The starting design is an antibody Fv modelled against a DUF6878 domain-containing protein from Sphingomonadaceae. Every structure and outcome here reflects a computed view of the interface, and none is an experimental measurement.

Target sequence: MSDTATAAPPAAGSAFDACKQAFFPILAAHGIARVTIGYNGEGDEGQVNDVAAFDDAGDQVDLPAVDCERHQLGFDGTIASDVTDLASALDSFATEALCALYMGWEDNAGSCGELEILTAPRTVTLTHNWRIETFDTTVSEL

Starting design: VH: DVQLQESGPGLVKPSQSLSLTCSVTGYSITEGFFWNWIRQFPGNKLEWMGYINLLGIINYNPSLKNRVSITRDTSKNQFFLKLNSVTAEDTARYYCTREYYFFNYWGQGTLVTVSA VL: DIVMTQSQKFMSTSVGDRVSITCKASQNIKTKFAWYQQKPGQSPKLLIYSASTRFTGVPDRFTGSGSGTDFTLTINNMKSEDLADYFCQQAYGRTHTFGAGTKLELK

A model of the two together, with the target as the first chain:
Amino acid sequence: MSDTATAAPPAAGSAFDACKQAFFPILAAHGIARVTIGYNGEGDEGQVNDVAAFDDAGDQVDLPAVDCERHQLGFDGTIASDVTDLASALDSFATEALCALYMGWEDNAGSCGELEILTAPRTVTLTHNWRIETFDTTVSEL
Amino acid sequence: DVQLQESGPGLVKPSQSLSLTCSVTGYSITEGFFWNWIRQFPGNKLEWMGYINLLGIINYNPSLKNRVSITRDTSKNQFFLKLNSVTAEDTARYYCTREYYFFNYWGQGTLVTVSA
Amino acid sequence: DIVMTQSQKFMSTSVGDRVSITCKASQNIKTKFAWYQQKPGQSPKLLIYSASTRFTGVPDRFTGSGSGTDFTLTINNMKSEDLADYFCQQAYGRTHTFGAGTKLELK
Repeated sequence: MSDTATAAPPAAGSAFDACKQAFFPILAAHGIARVTIGYNGEGDEGQVNDVAAFDDAGDQVDLPAVDCERHQLGFDGTIASDVTDLASALDSFATEALCALYMGWEDNAGSCGELEILTAPRTVTLTHNWRIETFDTTVSEL
Repeated sequence: DVQLQESGPGLVKPSQSLSLTCSVTGYSITEGFFWNWIRQFPGNKLEWMGYINLLGIINYNPSLKNRVSITRDTSKNQFFLKLNSVTAEDTARYYCTREYYFFNYWGQGTLVTVSA
Repeated sequence: DIVMTQSQKFMSTSVGDRVSITCKASQNIKTKFAWYQQKPGQSPKLLIYSASTRFTGVPDRFTGSGSGTDFTLTINNMKSEDLADYFCQQAYGRTHTFGAGTKLELK
């Protein structure tokens, strides 16, 4: 199935939809069947990294060094757009999703998870885990 | 221009439920942001109650979690507050707001009085 | 639960003065912090976000500073239209809490 999404205008109103319309055709054209983007945030620090790409045989491959449109929702409701490399565009997409859906993901005990992009069905799934602190209490008599 | 407008009954009896509507114009509630309810008590104290975001993900103030629900009707570009089992302590001005980290658009607020 | 403390409920000032309003967070919230202004009969309005960034249209006589636990809103050359309630707010983690407010009054 070729790039039917590249023939359609970006869906109104969502930076996410604009990003997906930009990167899915590129992923398809380069034989990338799946992308995973891992993140881990705690102690007021967070990393969105571990971008990994896989072909249709399930083998890990390098992301192509090609340009991709990047779209970000601004504080005022406008969408800022530029062009960067595909890896940076995917990293920015994951960061935007975390900030837009799970505000505070890196704060306190934090969270971890994975964004999975499947090229053929054009699906993006975010698995998000908030950490919960508990105590294993032991009492001793001296 | 983005505008938010609260509506609903101004008087509610104790033990009943408070229900409010926020009508949004100038921006679709499914296109971005977090759509919040914040109330202001007599004496000016502000309390964040919760939100529903562009994908329908909900987050409540833990102190209200067992009494509050927030829903939306995307076809009308509206979101709603329901607060159960109200008492006189729930008398406040209720605002709906748009948030991206901080609350940059506020409705006028609607006063709700809880009284027998 | 992050408690935001504005220790001064009222502050007396005069037109032309430099005024500083403080807010203390009960834990480190980095710069996930905002100031709001509220005039009688009006909704709160965002003044400063991310601790020090002025919102669009806010005059440059308003400045925000601080990080971590101690935050300050400074009004240089105070004007009569600046007489209002000022609220601080944290946006750290998954919840939001507000300070109790500081009312600026004329001497």

Residues are numbered sequentially along each chain, without an antibody numbering scheme. The heavy-chain CDRs cover the end of a target helix and the loop that follows it, C99 to M103. CDR-H3 and nearby light-chain residues surround target F75 in a second loop, while CDR-L1 and CDR-L3 face the acidic target residues D44, E106 and D107. Each candidate is built from and compared with the baseline, the best design up to that point.

## Candidate 1: heavy-chain F33S

Heavy-chain F33, in CDR-H1, rests against target L73 and G77. F33S makes for a far worse predicted binder and is discarded. No reliable pose emerges, so new contacts cannot be assigned. Serine is small and polar, and probably cannot replace the nonpolar cover that the ring provides.

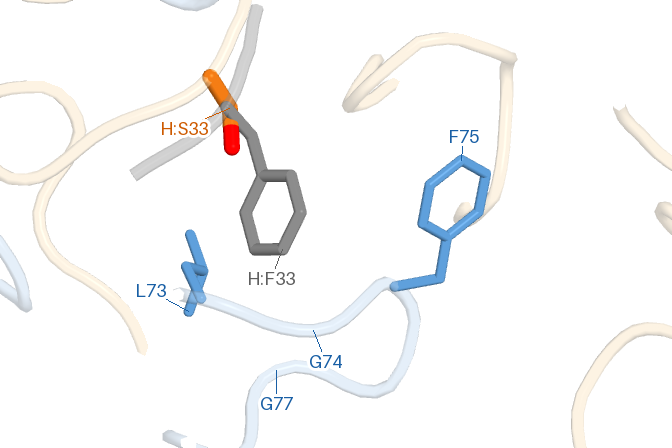
Heavy-chain F33S near target L73, G74, F75 and G77, with the old side chain in gray, the new one in orange and target residues in blue. Dashes in these pictures mark polar contacts in a single prediction; a bond that most other predictions lack is treated as absent in the text.

## Candidate 2: heavy-chain N104D

Heavy-chain N104, in CDR-H3, lies against target F75 and hydrogen-bonds to its backbone. For N104D, the computed call is no appreciable difference, and the baseline stands. D104 only grazes target F75, which also loses contact with heavy-chain F102 and light-chain L46. These contacts appear dispensable, or their loss is offset in some unseen way.

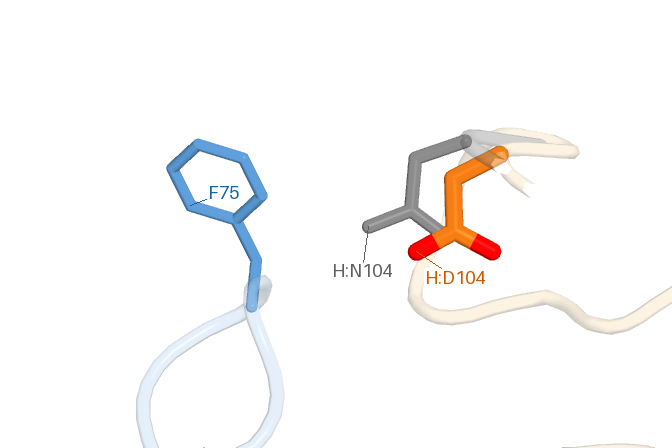
Heavy-chain N104D beside target F75.

## Candidate 3: light-chain Y92D

Light-chain Y92, in CDR-L3, contacts target D44, D107 and N108, with hydrogen bonds to D44 and the N108 backbone. Relative to the baseline, Y92D is predicted to bind worse and is dropped. D92 still touches target D107, but its carboxylate sits close to those of both D44 and D107. Light-chain K30 also loses its hydrogen bond to the target D44 backbone. Charge repulsion, compounded by the missing hydrogen bonds, is the likely cause.

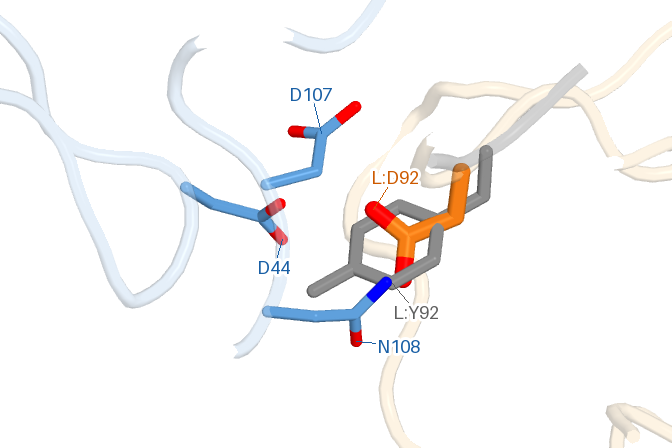
Light-chain Y92D with target D44, D107 and N108.

## Candidate 4: heavy-chain F102L

Heavy-chain F102, in CDR-H3, packs against target F75. The model reports essentially unaltered binding for F102L, which is not adopted. Leucine keeps the contact, and its neighbours rearrange: heavy-chain F33 and R98 engage target F75 as heavy-chain N104 and light-chain L46 cease to pack there. An aliphatic side chain seems to serve about as well as a ring.

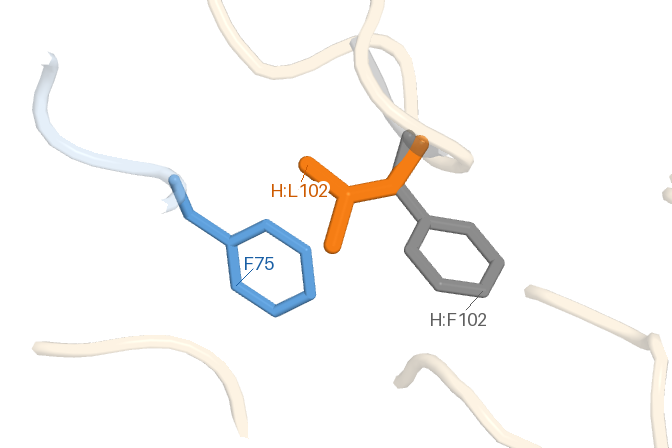
Heavy-chain F102L beside target F75.

## Candidate 5: heavy-chain F34Y and light-chain Y92K

Heavy-chain F34, in CDR-H1, sits against target A100, L101 and M103, while light-chain Y92 contacts target D44, D107 and N108. Together, F34Y and Y92K make for a better predicted binder, and both enter the baseline.

Heavy-chain Y34 keeps the packing and brings a hydroxyl within hydrogen-bonding reach of the target backbone from C99 to M103. Helix ends typically expose carbonyls that can accept such bonds. Light-chain K92 forms a salt bridge with target D44 and still touches D107. Both changes look chemically suitable, but this comparison cannot divide the credit.

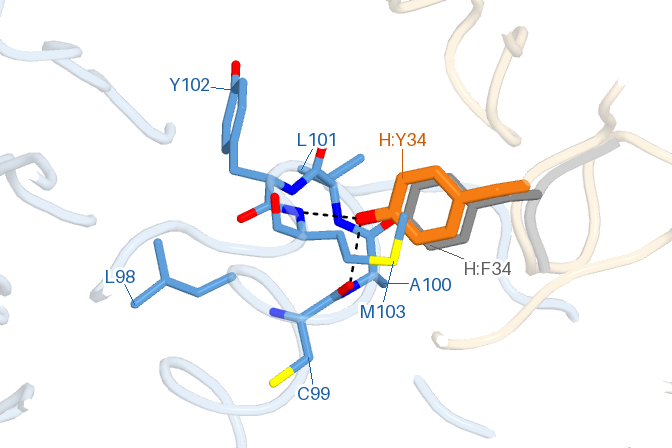
Heavy-chain F34Y against target L98 through M103.

## Candidate 6: heavy-chain N104D

N104D is now tested on the updated baseline, where heavy-chain N104 still touches target F75 and hydrogen-bonds to its backbone. The computed call is better, and D104 is carried forward.

The aspartate only brushes target D76 and G77. Around it, heavy-chain Y100 gains contact with target L73, heavy-chain Y101 with target F75 and light-chain Y49 with target D76, while light-chain L46 and F55 leave target F75. Any benefit is probably indirect, through repacking around this loop. Given the neutral result in candidate 2, it appears to depend on the surrounding sequence.

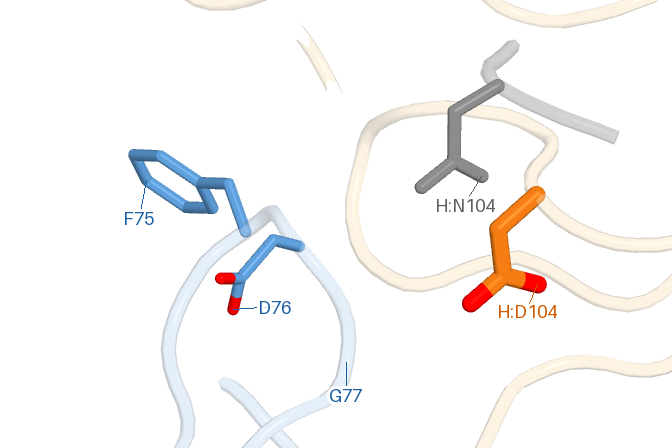
Heavy-chain N104D near target F75, D76 and G77.

## Candidate 7: heavy-chain Y34F

Heavy-chain Y34 packs against the target helix end and hydrogen-bonds to the backbone there. Compared with the baseline, the reversion Y34F is predicted to bind worse, so tyrosine stays. Phenylalanine preserves the contacts with target A100, L101 and M103 but makes none of the hydrogen bonds. This isolates the hydroxyl as a contributor, although it leaves the separate effect of light-chain Y92K unresolved.

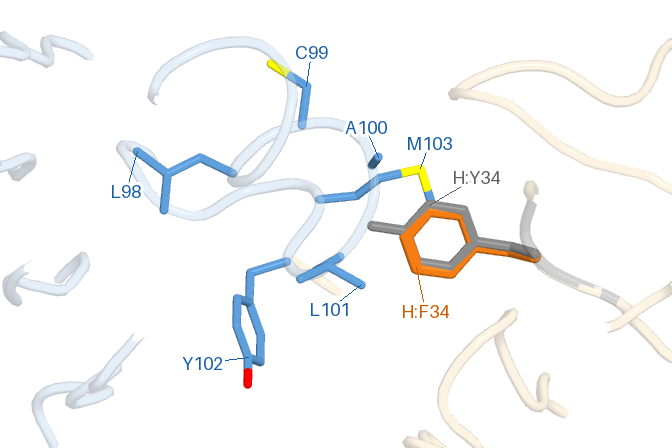
Heavy-chain Y34F against target L98 through M103.

## Candidate 8: heavy-chain I57P

Heavy-chain I57, in CDR-H2, touches target L101 and Y102 in the baseline. The model reports severely impaired binding for I57P, which is rejected. Proline keeps target L101 but loses Y102, and other contacts lapse, including heavy-chain Y51 with target M103 and heavy-chain F102 with target F75. Its shorter reach and constrained backbone may disturb the fit beyond this position.

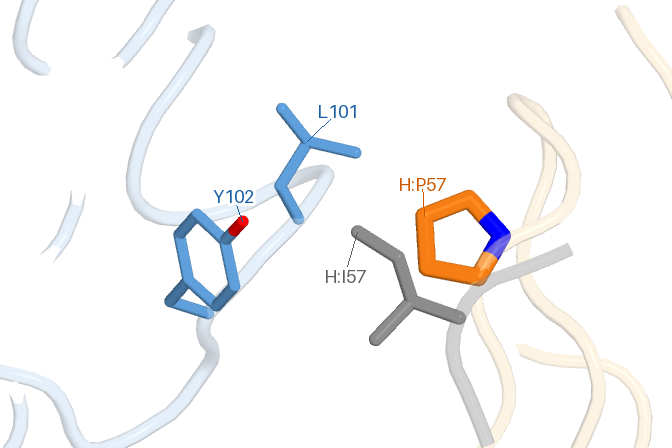
Heavy-chain I57P with target L101 and Y102.

## Candidate 9: heavy-chain L54D

Heavy-chain L54, also in CDR-H2, lies against target L101. L54D makes for a far worse predicted binder and is not kept. The complex cannot be placed with confidence. A carboxylate is costly to strip of water, and the target's leucine side chain offers it no polar partner, which plausibly explains the result.

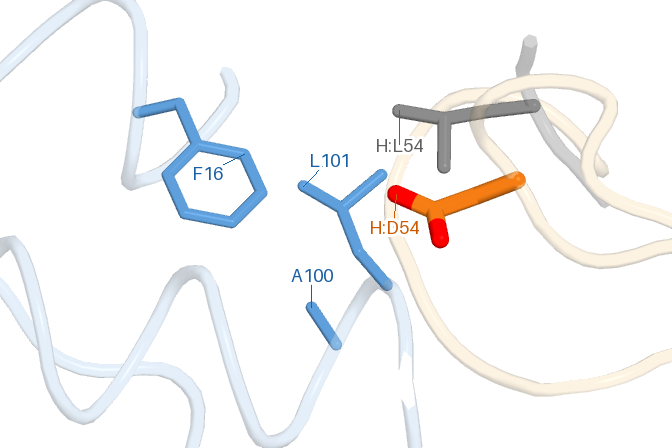
Heavy-chain L54D near target F16, A100 and L101.

## Candidate 10: heavy-chain Y51F and light-chain Y49F

Heavy-chain Y51, in CDR-H2, contacts target M103, and light-chain Y49, a framework residue, contacts target F75 and D76. For the pair Y51F and Y49F, the computed call is far worse, and both tyrosines remain. The phenylalanines retain these contacts, and the only loss is between heavy-chain I57 and target L101. The contacts do not account for so large a drop, nor can either substitution be singled out.

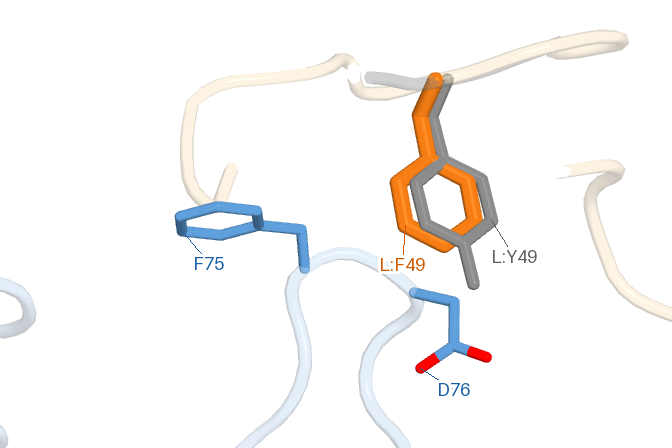
Light-chain Y49F with target F75 and D76.

## Candidate 11: heavy-chain I57L and Y100F

Heavy-chain I57 touches target L101 and Y102, while heavy-chain Y100, in CDR-H3, spans target L73, G74, F75 and C99. Against the baseline, I57L with Y100F is predicted to bind far worse, and neither is retained. The pose shifts, leaving L57 with only target Y102, and F100 with only target F75 and C99. Light-chain Y49 and F55 both lose target D76. Altered branching, the missing hydroxyl or both may spoil a close fit.

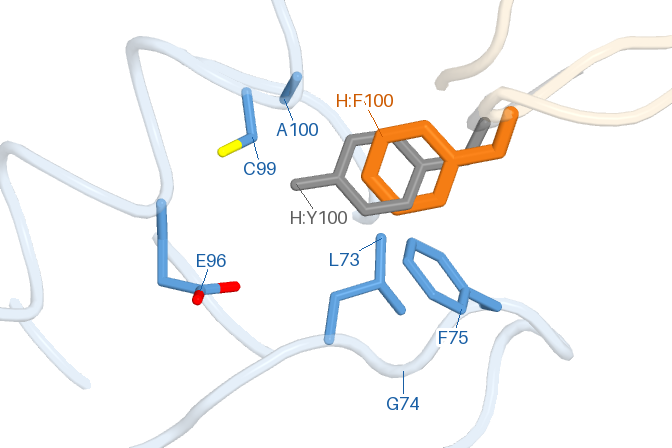
Heavy-chain Y100F among target L73, G74, F75, E96, C99 and A100.

## Candidate 12: heavy-chain Y27L

Heavy-chain Y27, in CDR-H1, touches target G13 in the baseline and hydrogen-bonds to its backbone. The model reports greatly impaired binding for Y27L, which is set aside. Leucine contacts target P9 instead, and the pose moves, separating heavy-chain F33 from target G77 and heavy-chain Y100 from target C99. The tyrosine may help position CDR-H1, through its ring or its hydroxyl.

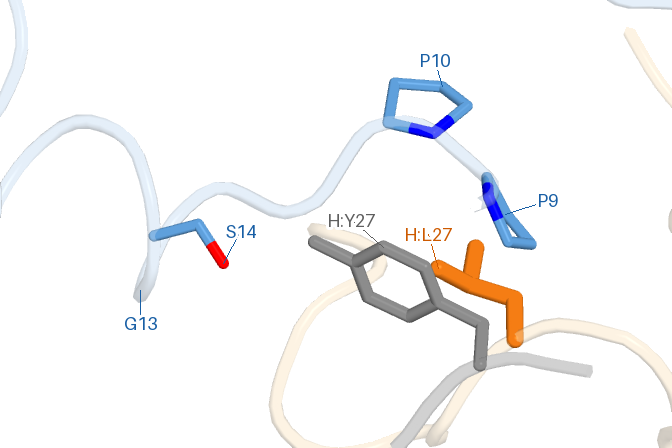
Heavy-chain Y27L near target P9, P10, G13 and S14.

## Candidate 13: light-chain K92E

Light-chain K92 forms a salt bridge with target D44 and lies against D107. K92E makes for a far worse predicted binder, and lysine is kept. No dependable pose is obtained. Reversing the charge presumably turns attraction into repulsion, in agreement with the aspartate at this position in candidate 3.

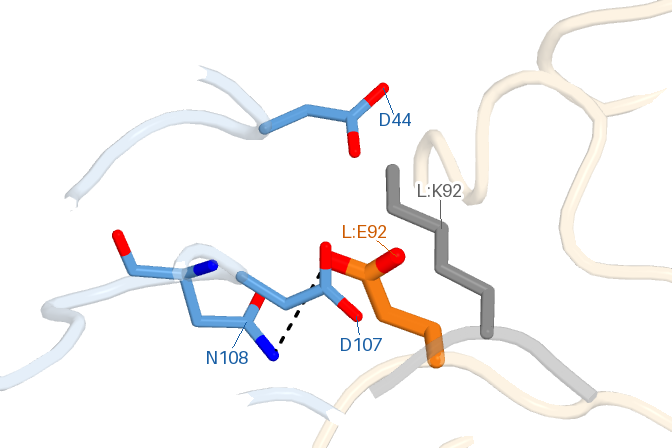
Light-chain K92E with target D44, D107 and N108.

## Candidate 14: heavy-chain E99Q

Heavy-chain E99, in CDR-H3, packs against target M103. The computed call for E99Q is better, and Q99 joins the baseline. Glutamine makes the same contact and nothing changes elsewhere, so the contacts alone do not explain the gain. One possibility is that a neutral amide of similar shape is easier to bury beside methionine than a carboxylate.

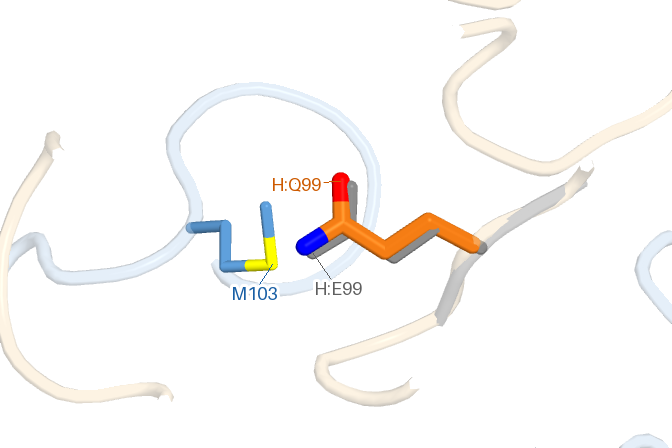
Heavy-chain E99Q beside target M103.

## Candidate 15: heavy-chain Y27S and G32A

In the current baseline, heavy-chain Y27 only skims target G13 and S14, and heavy-chain G32, also in CDR-H1, has no persistent target contact. By comparison, Y27S with G32A is predicted to bind far worse, and both are discarded. S27 makes no lasting contact, while A32 meets target F16.

So little contact is lost that a change in loop shape is a plausible cause, since the tyrosine may brace CDR-H1 and glycine permits conformations that alanine disfavors. This would fit candidate 12, but the two substitutions cannot be separated.

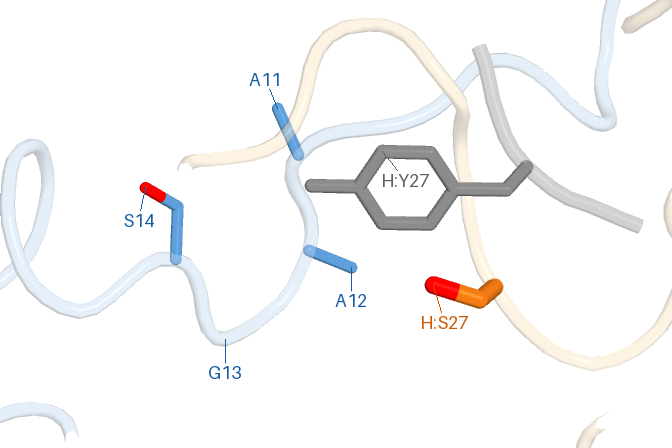
Heavy-chain Y27S near target A11, A12, G13 and S14.

## Candidate 16: light-chain T31S

Light-chain T31, in CDR-L1, makes no consistent contact with the target. The model reports essentially unaltered binding for T31S, and the baseline is unchanged. Serine likewise stays clear of the target, so the lost methyl group probably matters little.

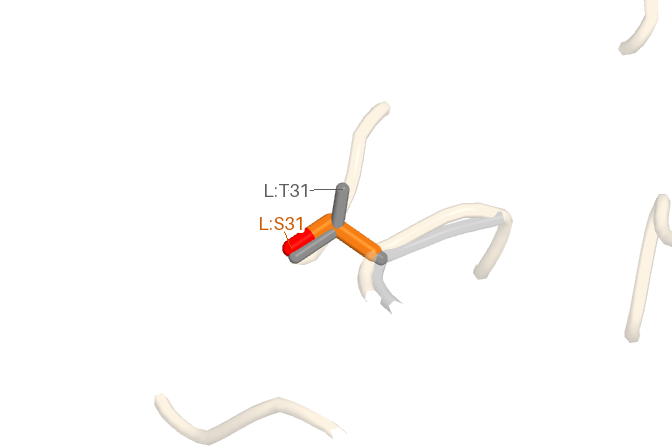
Light-chain T31S, with no target residue close enough to be drawn.

## Final design

The best design is candidate 14, which carries heavy-chain F34Y, E99Q and N104D and light-chain Y92K. It is predicted to bind far better than the starting design, and its interface is modelled with confidence.

Final sequence: VH: DVQLQESGPGLVKPSQSLSLTCSVTGYSITEGFYWNWIRQFPGNKLEWMGYINLLGIINYNPSLKNRVSITRDTSKNQFFLKLNSVTAEDTARYYCTRQYYFFDYWGQGTLVTVSA VL: DIVMTQSQKFMSTSVGDRVSITCKASQNIKTKFAWYQQKPGQSPKLLIYSASTRFTGVPDRFTGSGSGTDFTLTINNMKSEDLADYFCQQAKGRTHTFGAGTKLELK

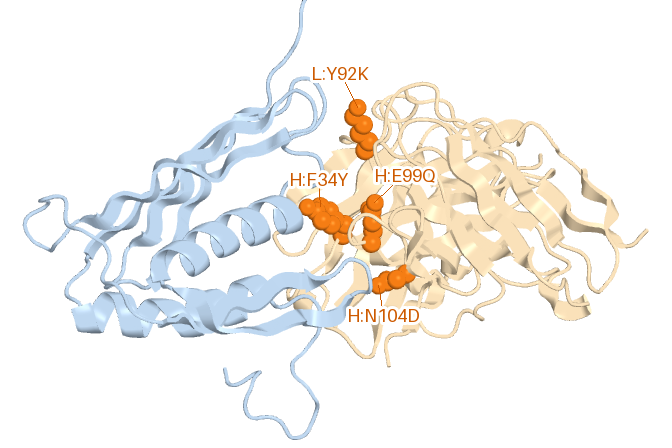
The final complex, with the target in pale blue, the binder in pale orange and side chains that differ from the start as orange spheres.

## What the predictions favor

Over target C99 to M103, the predictions favor nonpolar packing combined with neutral hydrogen-bonding groups. Heavy-chain Y34 offers a hydroxyl to the target backbone, heavy-chain L54 and I57 cover target L101 and Y102, and glutamine is preferred to glutamate at heavy-chain position 99. Around target L73 to G77, they favor a bulky hydrophobic residue such as heavy-chain F33, while heavy-chain position 102 accepts phenylalanine or leucine. Aspartate at heavy-chain position 104 helps in only one of the backgrounds tested.

Facing target D44, E106 and D107, the favored design presents light-chain K32 and K92 as salt-bridge partners, although the evidence against an acid at position 92 is firmer than the evidence for lysine itself.

The predictions also argue against serine at heavy-chain position 33, aspartate at 54, proline at 57 and replacement of heavy-chain Y27. Heavy-chain G32, Y51 and Y100 and light-chain Y49 are changed only in pairs that fare poorly, so retaining them is the cautious choice.